# Editing a nanobody against a Nevskiaceae winged helix protein

The target is a winged helix DNA-binding protein from Nevskiaceae, possibly just one domain of it. The site is mostly helical, with aromatic and aliphatic side chains, charged neighbours and a glycine-rich loop.

Target sequence: MSPGHDKPAKRARSTVAPTGGALPAPISEAAKEFLDLFYPVHYKIGIGIEDALRGGRLSRHQVAILWLIRSAGEGGRTIPRKEIERSITRWFELRNSAISKTLRGMAREPLSLLEIREHPLSGREREVILTAKGAREIERMVDEGRRFIQTMVNHLSGTEATDGVHFLTRVSSVIDVVQPATKVSAGPPRRKAAKPR

Starting nanobody: QVQLQESGGGLVQAGGSLRLSCAASGSRISLYTLGWYRQAPGKEREQVAGILFNGATVYADSVKGRFTISRDNDTVYLQMNSLKPEDTAVYYCAAKFYFFGFSGIALYYWGQGTQVTVSS

In silico complex, binder last:
């Protein structure tokens, strides 16, 4: 039996409470548990969602292009090629030639998910337009991603799900204070490939 | 393309109220998280309030109980009550979209801002 075997407050060298300039002991210990638990869970969920979105058919860059068109394109179907180049280059550090190759692969059989069209009023601006097949593929992607998450949530109690949402909501607002998206410092570049499971 | 236009700023005495509005346009704007940020002269831009795509609201501690964010389709509002001189800033509307399955990738759009000045 060690001294102070069931009393927690044996730490004597700080102020009366560690609150004088240090975090309370439960908060200090929470950072360690956060690293040990949250990060691996978040990583596995991220892989699972990406795998569901890709469906064994698409590369991660192709999925990102479809997401971009859906979220930022006109009618969720049409976007200037320059916008794809700007966004994908920033996110994945791909050169424009690699983006062009990716777009051509998406436009050709067997994928046939998009078309590239010259702008009628200017020969210098090209548009990327989803085909009907591309529009269906985007909806499949969204449905599979949602289904993956729903399957996990179905294993939770109502209280667990509510607590999880509250936690993520709080972290979401805190992270914006710590790393404002509009600040000059960009985060480190993302790695090109996520490994499969 | 997403565009955001703020309105409703102005000069108000301490203890007064203002209601900010942000008209968001874009065919898929319903997918975006909308929120309000502010920047006082010489200070960094800080989040004031946000509405997540699931409807949950978040507030900076400095405005809790005084400010209320709400959303009606493509318009987001910030009701500001019990205003203090410290609330003086340019207020910006923001739209954010995070790609599921891709950490570190997001779309961010900002309005031009609306000035709020609270006199003592």
């Amino acid at each position: 039996m060690s001294p102070g075997h069931d009393k927690p407050a044996k730490r004597a060298r700080s102020t009366v409470a560690p609150t004088g300039g240090a975090l309370p002991a439960p908060i200090s210990e929470a950072a360690k548990e956060f690293l040990d638990l949250f990060y691996p869970v978040h990583y596995k969920i991220g892989i699972g969602i990406e795998d569901a979105l890709r469906g064994g058919r698409l590369s991660r860059h192709q999925v990102a292009i479809l997401w971009l068109i859906r979220s930022a394109g006109e009618g969720g179907r049409t976007i200037p090629r320059k916008e794809i180049e700007r966004s994908i280059t920033r996110w994945f550090e791909l050169r424009n030639s690699a983006i062009s190759k990716t777009l051509r692969g998406m436009a050709r059989e067997p994928l046939s998910l998009l078309e590239i069209r010259e702008h009628p009023l200017s020969g210098r601006e090209r548009e990327v337009i989803l085909t009907a097949k591309g529009a269906r593929e985007i909806e499949r992607m969204v449905d599979e991603g949602r289904r993956f998450i729903q399957t996990m949530v179905n294993h939770l109690s109502g209280t667990e799900a509510t607590d999880g949402v509250h936690f993520l909501t709080r972290v979401s607002s805190v992270i914006d204070v710590v790393q404002p998206a509009t600040k000059v410092s960009a985060g480190p570049p993302r790695r090109k490939a996520a490994k499969p499971r | 393309q997403v565009q955001l236009q703020e309105s409703g700023g102005g000069l108000v005495q301490a203890g007064g109220s203002l209601r900010l509005s942000c008209a968001a346009s874009g065919s898929r704007i319903s997918l975006y998280t909308l929120g309000w940020y502010r920047q006082a002269p010489g200070k960094e831009r800080e989040q004031v309030a946000g509405i997540l795509f699931n409807g949950a609201t978040v507030y900076a501690d400095s405005v809790k109980g005084r400010f209320t964010i709400s959303r009606d389709n493509d318009t987001v509002y910030l009701q500001m009550n019990s205003l203090k001189p410290e609330d003086t800033a340019v207020y910006y509307c923001a739209a954010k979209f995070y790609f599921f399955g891709f950490s570190g990738i997001a779309l961010y759009y900002w309005g031009q801002g609306t000035q709020v000045t609270v006199s003592s």

Numbering runs sequentially along each chain, without an antibody scheme. All structures and binding changes here come from computation, not experiment. Each round edits the template, meaning the best design so far.

## Round 1: S103P

The binder's Ser103, in CDR3, hydrogen-bonds to the target's His42. With proline there, the design is far less likely to bind, by the model, and the edit is dropped. No reliable pose emerges. Proline removes the hydroxyl and restricts the backbone, and either could contribute.

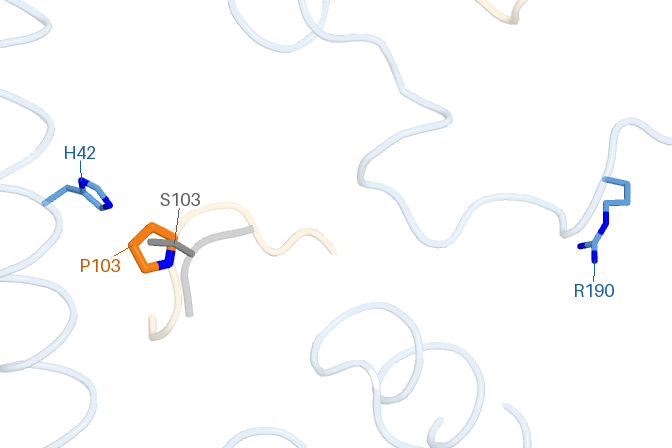
S103P with target His42 and Arg190; in the close-ups, the old side chain is gray, the new one orange and target residues blue. Here and below, any dashes link polar atoms that lie close in one sampled model; only those that persist from model to model count as bonds in the text.

## Round 2: A106V

Ala106 in CDR3 grazes the target's Arg90 and Trp91. Valine ranks about level, so the template stands. It only brushes Trp91, suggesting that the extra bulk finds nothing to fill.

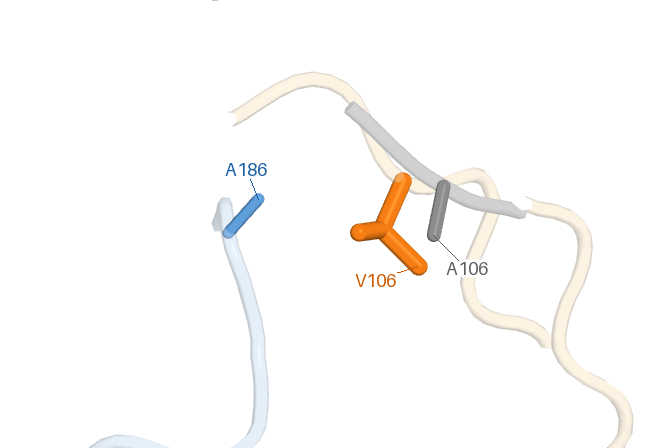
A106V with target Ala186.

## Round 3: N54A

Asn54 in CDR2 makes faint contact with the target's Val165. Predicted affinity decreases sharply with alanine, and asparagine stays. The variant has no trustworthy pose. So slight a contact doesn't explain this, though Asn54 may help shape its loop.

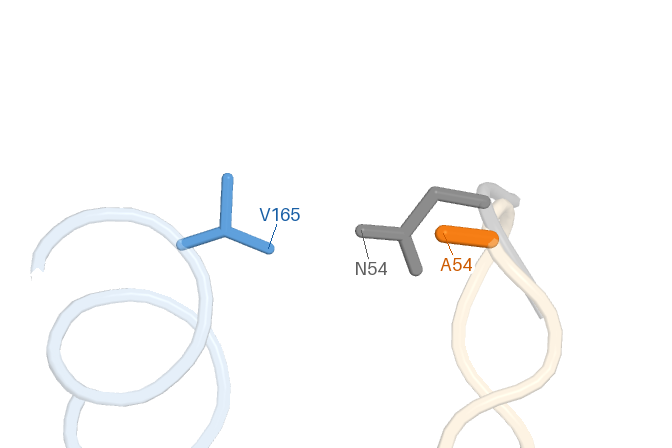
N54A with target Val165.

## Round 4: Y109R

The binder's Tyr109, late in CDR3, skims the target's Ala72. Arginine underperforms badly in silico and is discarded. The model cannot place this variant with confidence. Perhaps the ring supports CDR3, or positive charge is unwelcome near the target's arginines.

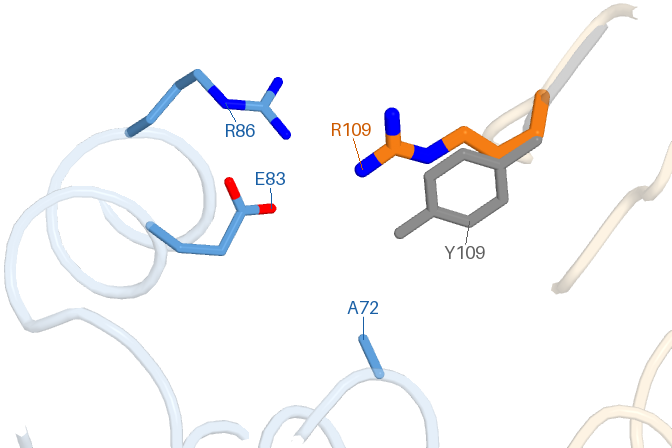
Y109R, laid onto the earlier design's pose, with target Ala72, Glu83 and Arg86.

## Round 5: Y108E

Tyr108 in CDR3 has no consistent contact with the target. Glutamate is predicted to improve binding and joins the template.

It makes no lasting contact either, so the interface offers no direct explanation. The bond from binder Ser103 to target His42 also disappears, which suggests that losing it was not the whole problem in round 1.

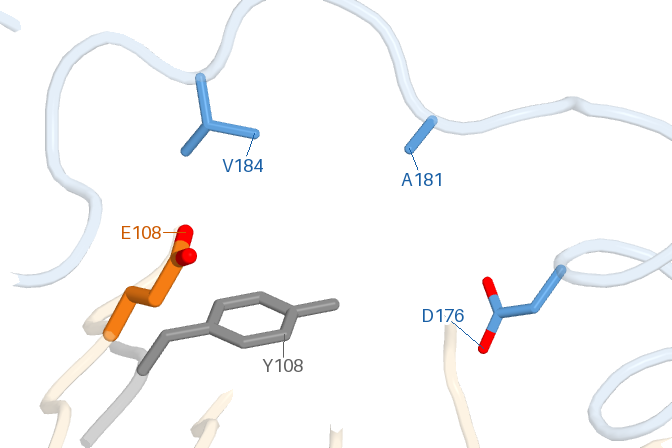
Y108E with target Asp176, Ala181 and Val184.

## Round 6: A106V

In the updated template, binder Ala106 still lies at the fringe of the target's Arg90 and Trp91. Valine leaves predicted affinity essentially unchanged and is not kept. Again it just grazes Trp91.

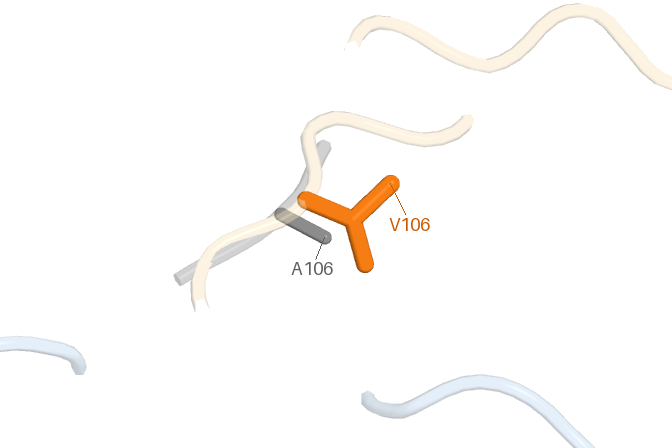
A106V, with no target residue close enough to draw.

## Round 7: F99I

Phe99 in CDR3 packs against the target's Trp67, Leu68 and Trp91. Isoleucine ranks lower, so phenylalanine remains.

Ile99 reaches both tryptophans but loses Leu68, so a shorter, branched side chain probably covers this hydrophobic patch less well. Elsewhere, binder Tyr109 gains a hydrogen bond to target Glu83, while binder Tyr32 stops packing on target Ser71.

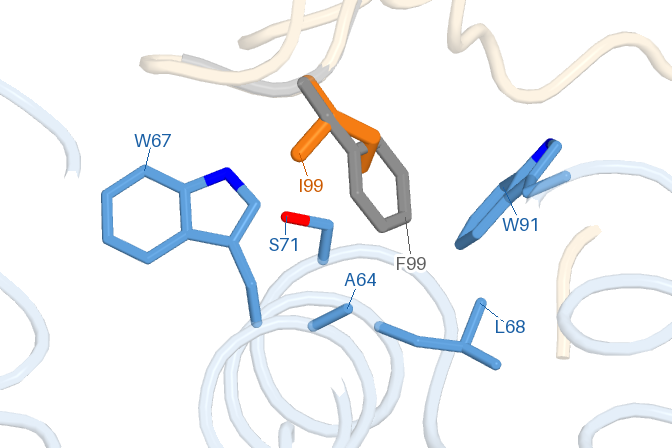
F99I with target Ala64, Trp67, Leu68, Ser71 and Trp91.

## Round 8: L31E

Leu31 in CDR1 rests against the target's Ser71. The glutamate variant outperforms the template in silico and replaces it.

Glu31 forms a salt bridge with target Arg70, plausibly easing the like-charge pairing of that residue with binder Arg28. The pose also shifts, so the bridge may not act alone. Binder Arg28 and Leu107 gain packing on Ser71, Arg28 pairs with target Glu139, and binder Leu52 leaves target Thr169.

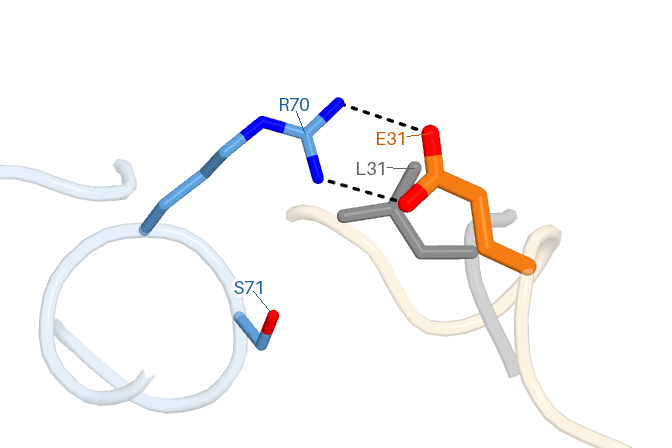
L31E with target Arg70 and Ser71.

## Round 9: F100P

Phe100 in CDR3 leans on the target's Trp67. With proline, predicted affinity increases, and the edit carries forward.

Pro100 keeps that contact, and neighbouring Phe99 now reaches target Ala64, although binder Arg28 loses its bridge to target Glu139. Proline may hold the loop in a shape that seats Phe99 better.

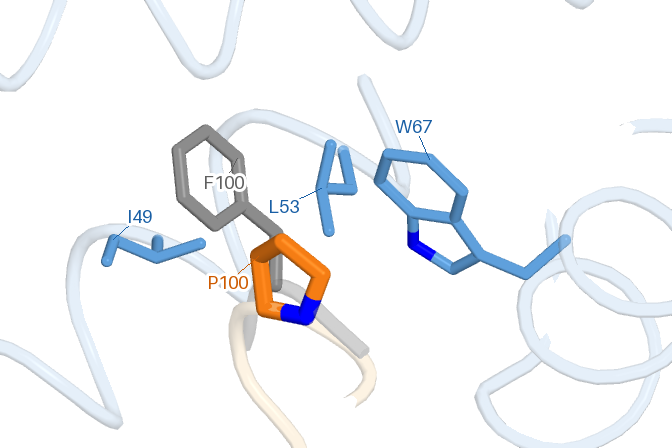
F100P with target Ile49, Leu53 and Trp67.

## Round 10: F99Y

Binder Phe99 now sits among the target's Ala64, Trp67, Leu68 and Trp91. Tyrosine is predicted to impair binding and is set aside.

Tyr99 trades Leu68 for target Leu53 as the pose moves. Binder Phe102 stops packing on target Arg60, Val63 and Ala64, instead touching target Tyr43 and making a backbone hydrogen bond to Arg60. The added hydroxyl seems to fit this nonpolar patch poorly. Like isoleucine, tyrosine gives up Leu68.

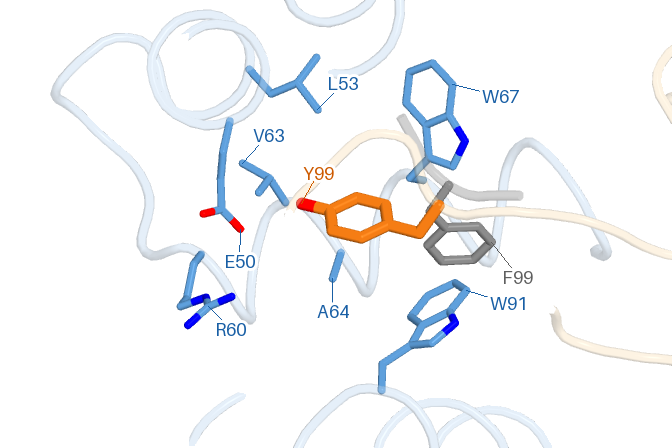
F99Y with target Leu53, Ala64, Trp67 and Trp91 among the residues drawn.

## Round 11: S27K

Ser27 in CDR1 packs on the target's Gly75 and hydrogen-bonds to the backbone of Gly76. Lysine ranks about the same, and the template keeps serine. Lys27 lacks the hydrogen bond but lies against both glycines, which may compensate.

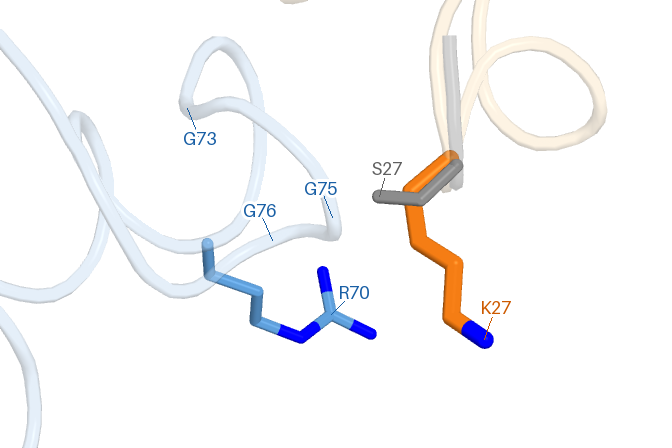
S27K with target Arg70, Gly73, Gly75 and Gly76.

## Round 12: S27Q

Glutamine now replaces the same binder serine, which touches target Gly75 and bonds to Gly76. This design is less likely to bind, by the model, and is not adopted.

Gln27 packs on target Ala72 and Gly73 instead, and binder Arg28 comes off target Ser71. Since lysine is tolerated, leaving Gly75 and Gly76 is a likelier cause than side-chain length.

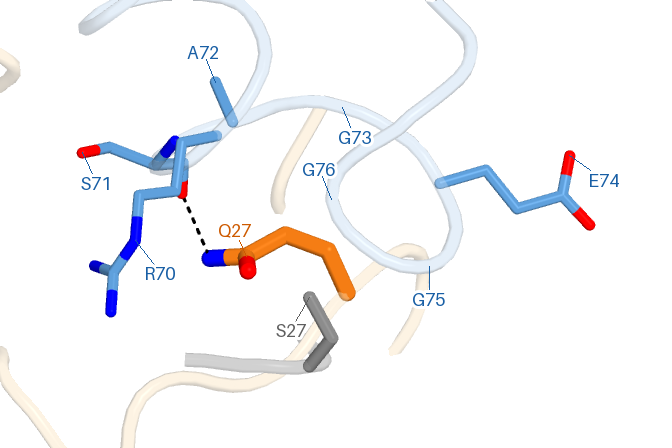
S27Q with target Arg70 through Gly76.

## Round 13: I105E

Ile105 in CDR3 packs against the target's Trp91 and Phe92. Glutamate brings a large decrease in predicted affinity, so isoleucine stays.

Glu105 retains only Trp91, and the pose shifts. Binder Phe102 loses target Val63 and Ala64, and binder Arg28 loses target Ser71. New contacts from binder Arg28, Gln47 and Leu52 evidently fail to compensate. Pressing a charge against aromatic rings probably costs hydration with little in return.

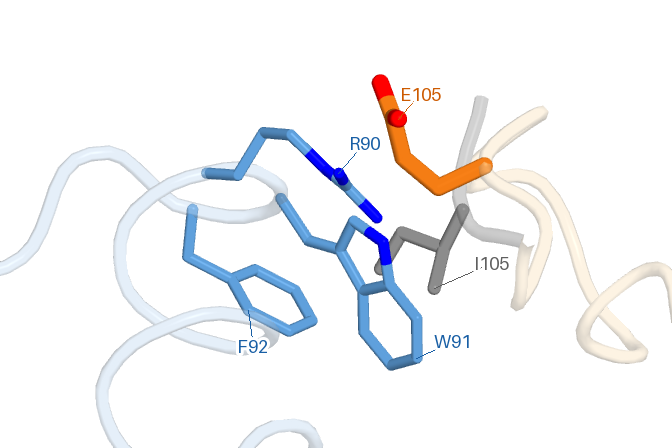
I105E with target Arg90, Trp91 and Phe92.

## Round 14: P100L

Binder Pro100 sits against the target's Trp67. Leucine underperforms in silico, and proline is retained.

Leu100 packs on target Ile49 as well as Trp67 and makes a backbone hydrogen bond to Trp67, while binder Arg28 regains its bridge to target Glu139. These added contacts don't explain the drop. With both leucine and phenylalanine below proline, loop shape may matter more than bulk.

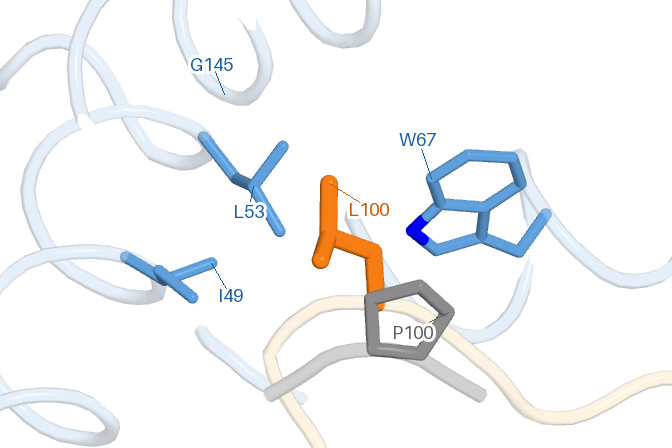
P100L with target Ile49, Leu53, Trp67 and Gly145.

## Round 15: Y32F

Tyr32 in CDR1 hydrogen-bonds to the backbone of the target's Ser71. Phenylalanine makes little difference to predicted binding, and the template is unchanged. Phe32 only skims Ser71, the pose moves, and binder Leu107 loses target Leu68. The hydroxyl's bond appears dispensable.

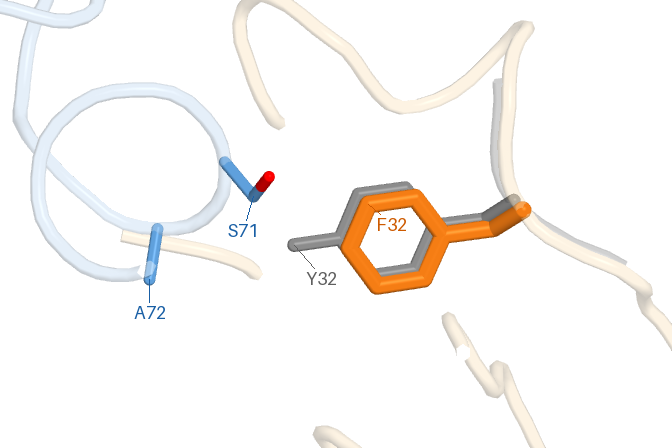
Y32F with target Ser71 and Ala72.

## Round 16: A106V

Binder Ala106 remains in glancing contact with the target's Arg90 and Trp91. Valine once more ranks level and is left out. It brushes the same residues, as expected of a peripheral position.

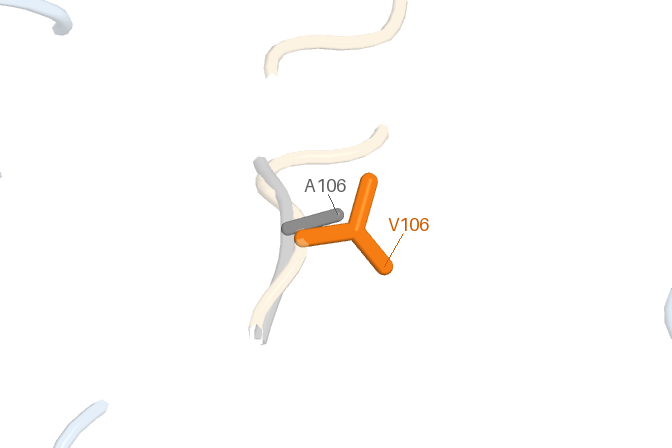
A106V, with no target residue near enough to show.

## What this target wants from a binder

The best design carries L31E, F100P and Y108E. It ranks far higher than the start, and its predicted interface is moderately confident.

Final nanobody: QVQLQESGGGLVQAGGSLRLSCAASGSRISEYTLGWYRQAPGKEREQVAGILFNGATVYADSVKGRFTISRDNDTVYLQMNSLKPEDTAVYYCAAKFYFPGFSGIALEYWGQGTQVTVSS

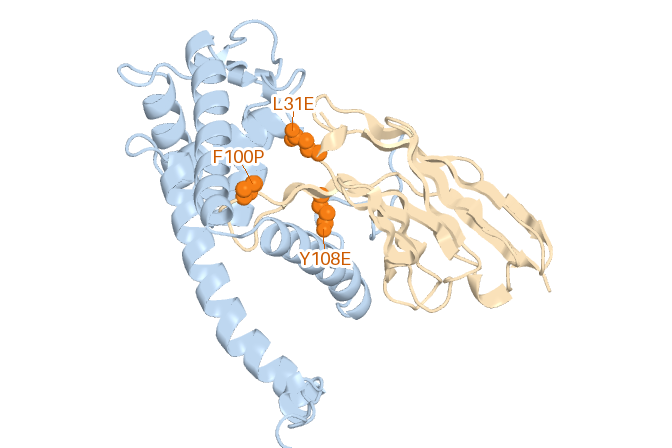
The final complex, with the target pale blue, the binder pale orange and side chains that differ from the start as orange spheres.

The predictions favor a hydrophobic CDR3 spread over the target's Trp67, Leu68, Trp91 and Phe92. Binder Phe97, Phe99, Phe102, Ile105 and Leu107 supply that surface, though only 99 and 105 were tested. Position 99 does best with phenylalanine, which reaches Leu68, 100 with a rigid proline, and 105 with a nonpolar side chain.

Around that core, they favor glutamate at binder position 31, opposite target Arg70, and at 108, for unclear reasons. Binder position 27 accepts serine or lysine against the target's glycine loop, 32 accepts tyrosine or phenylalanine, and 106 alanine or valine.

The models argue against glutamine at binder position 27, isoleucine or tyrosine at 99, leucine at 100, and especially proline at 103 or glutamate at 105. They also favor keeping binder Asn54 and Tyr109: both have only faint contacts in the starting design, yet the replacements tried bring large predicted losses.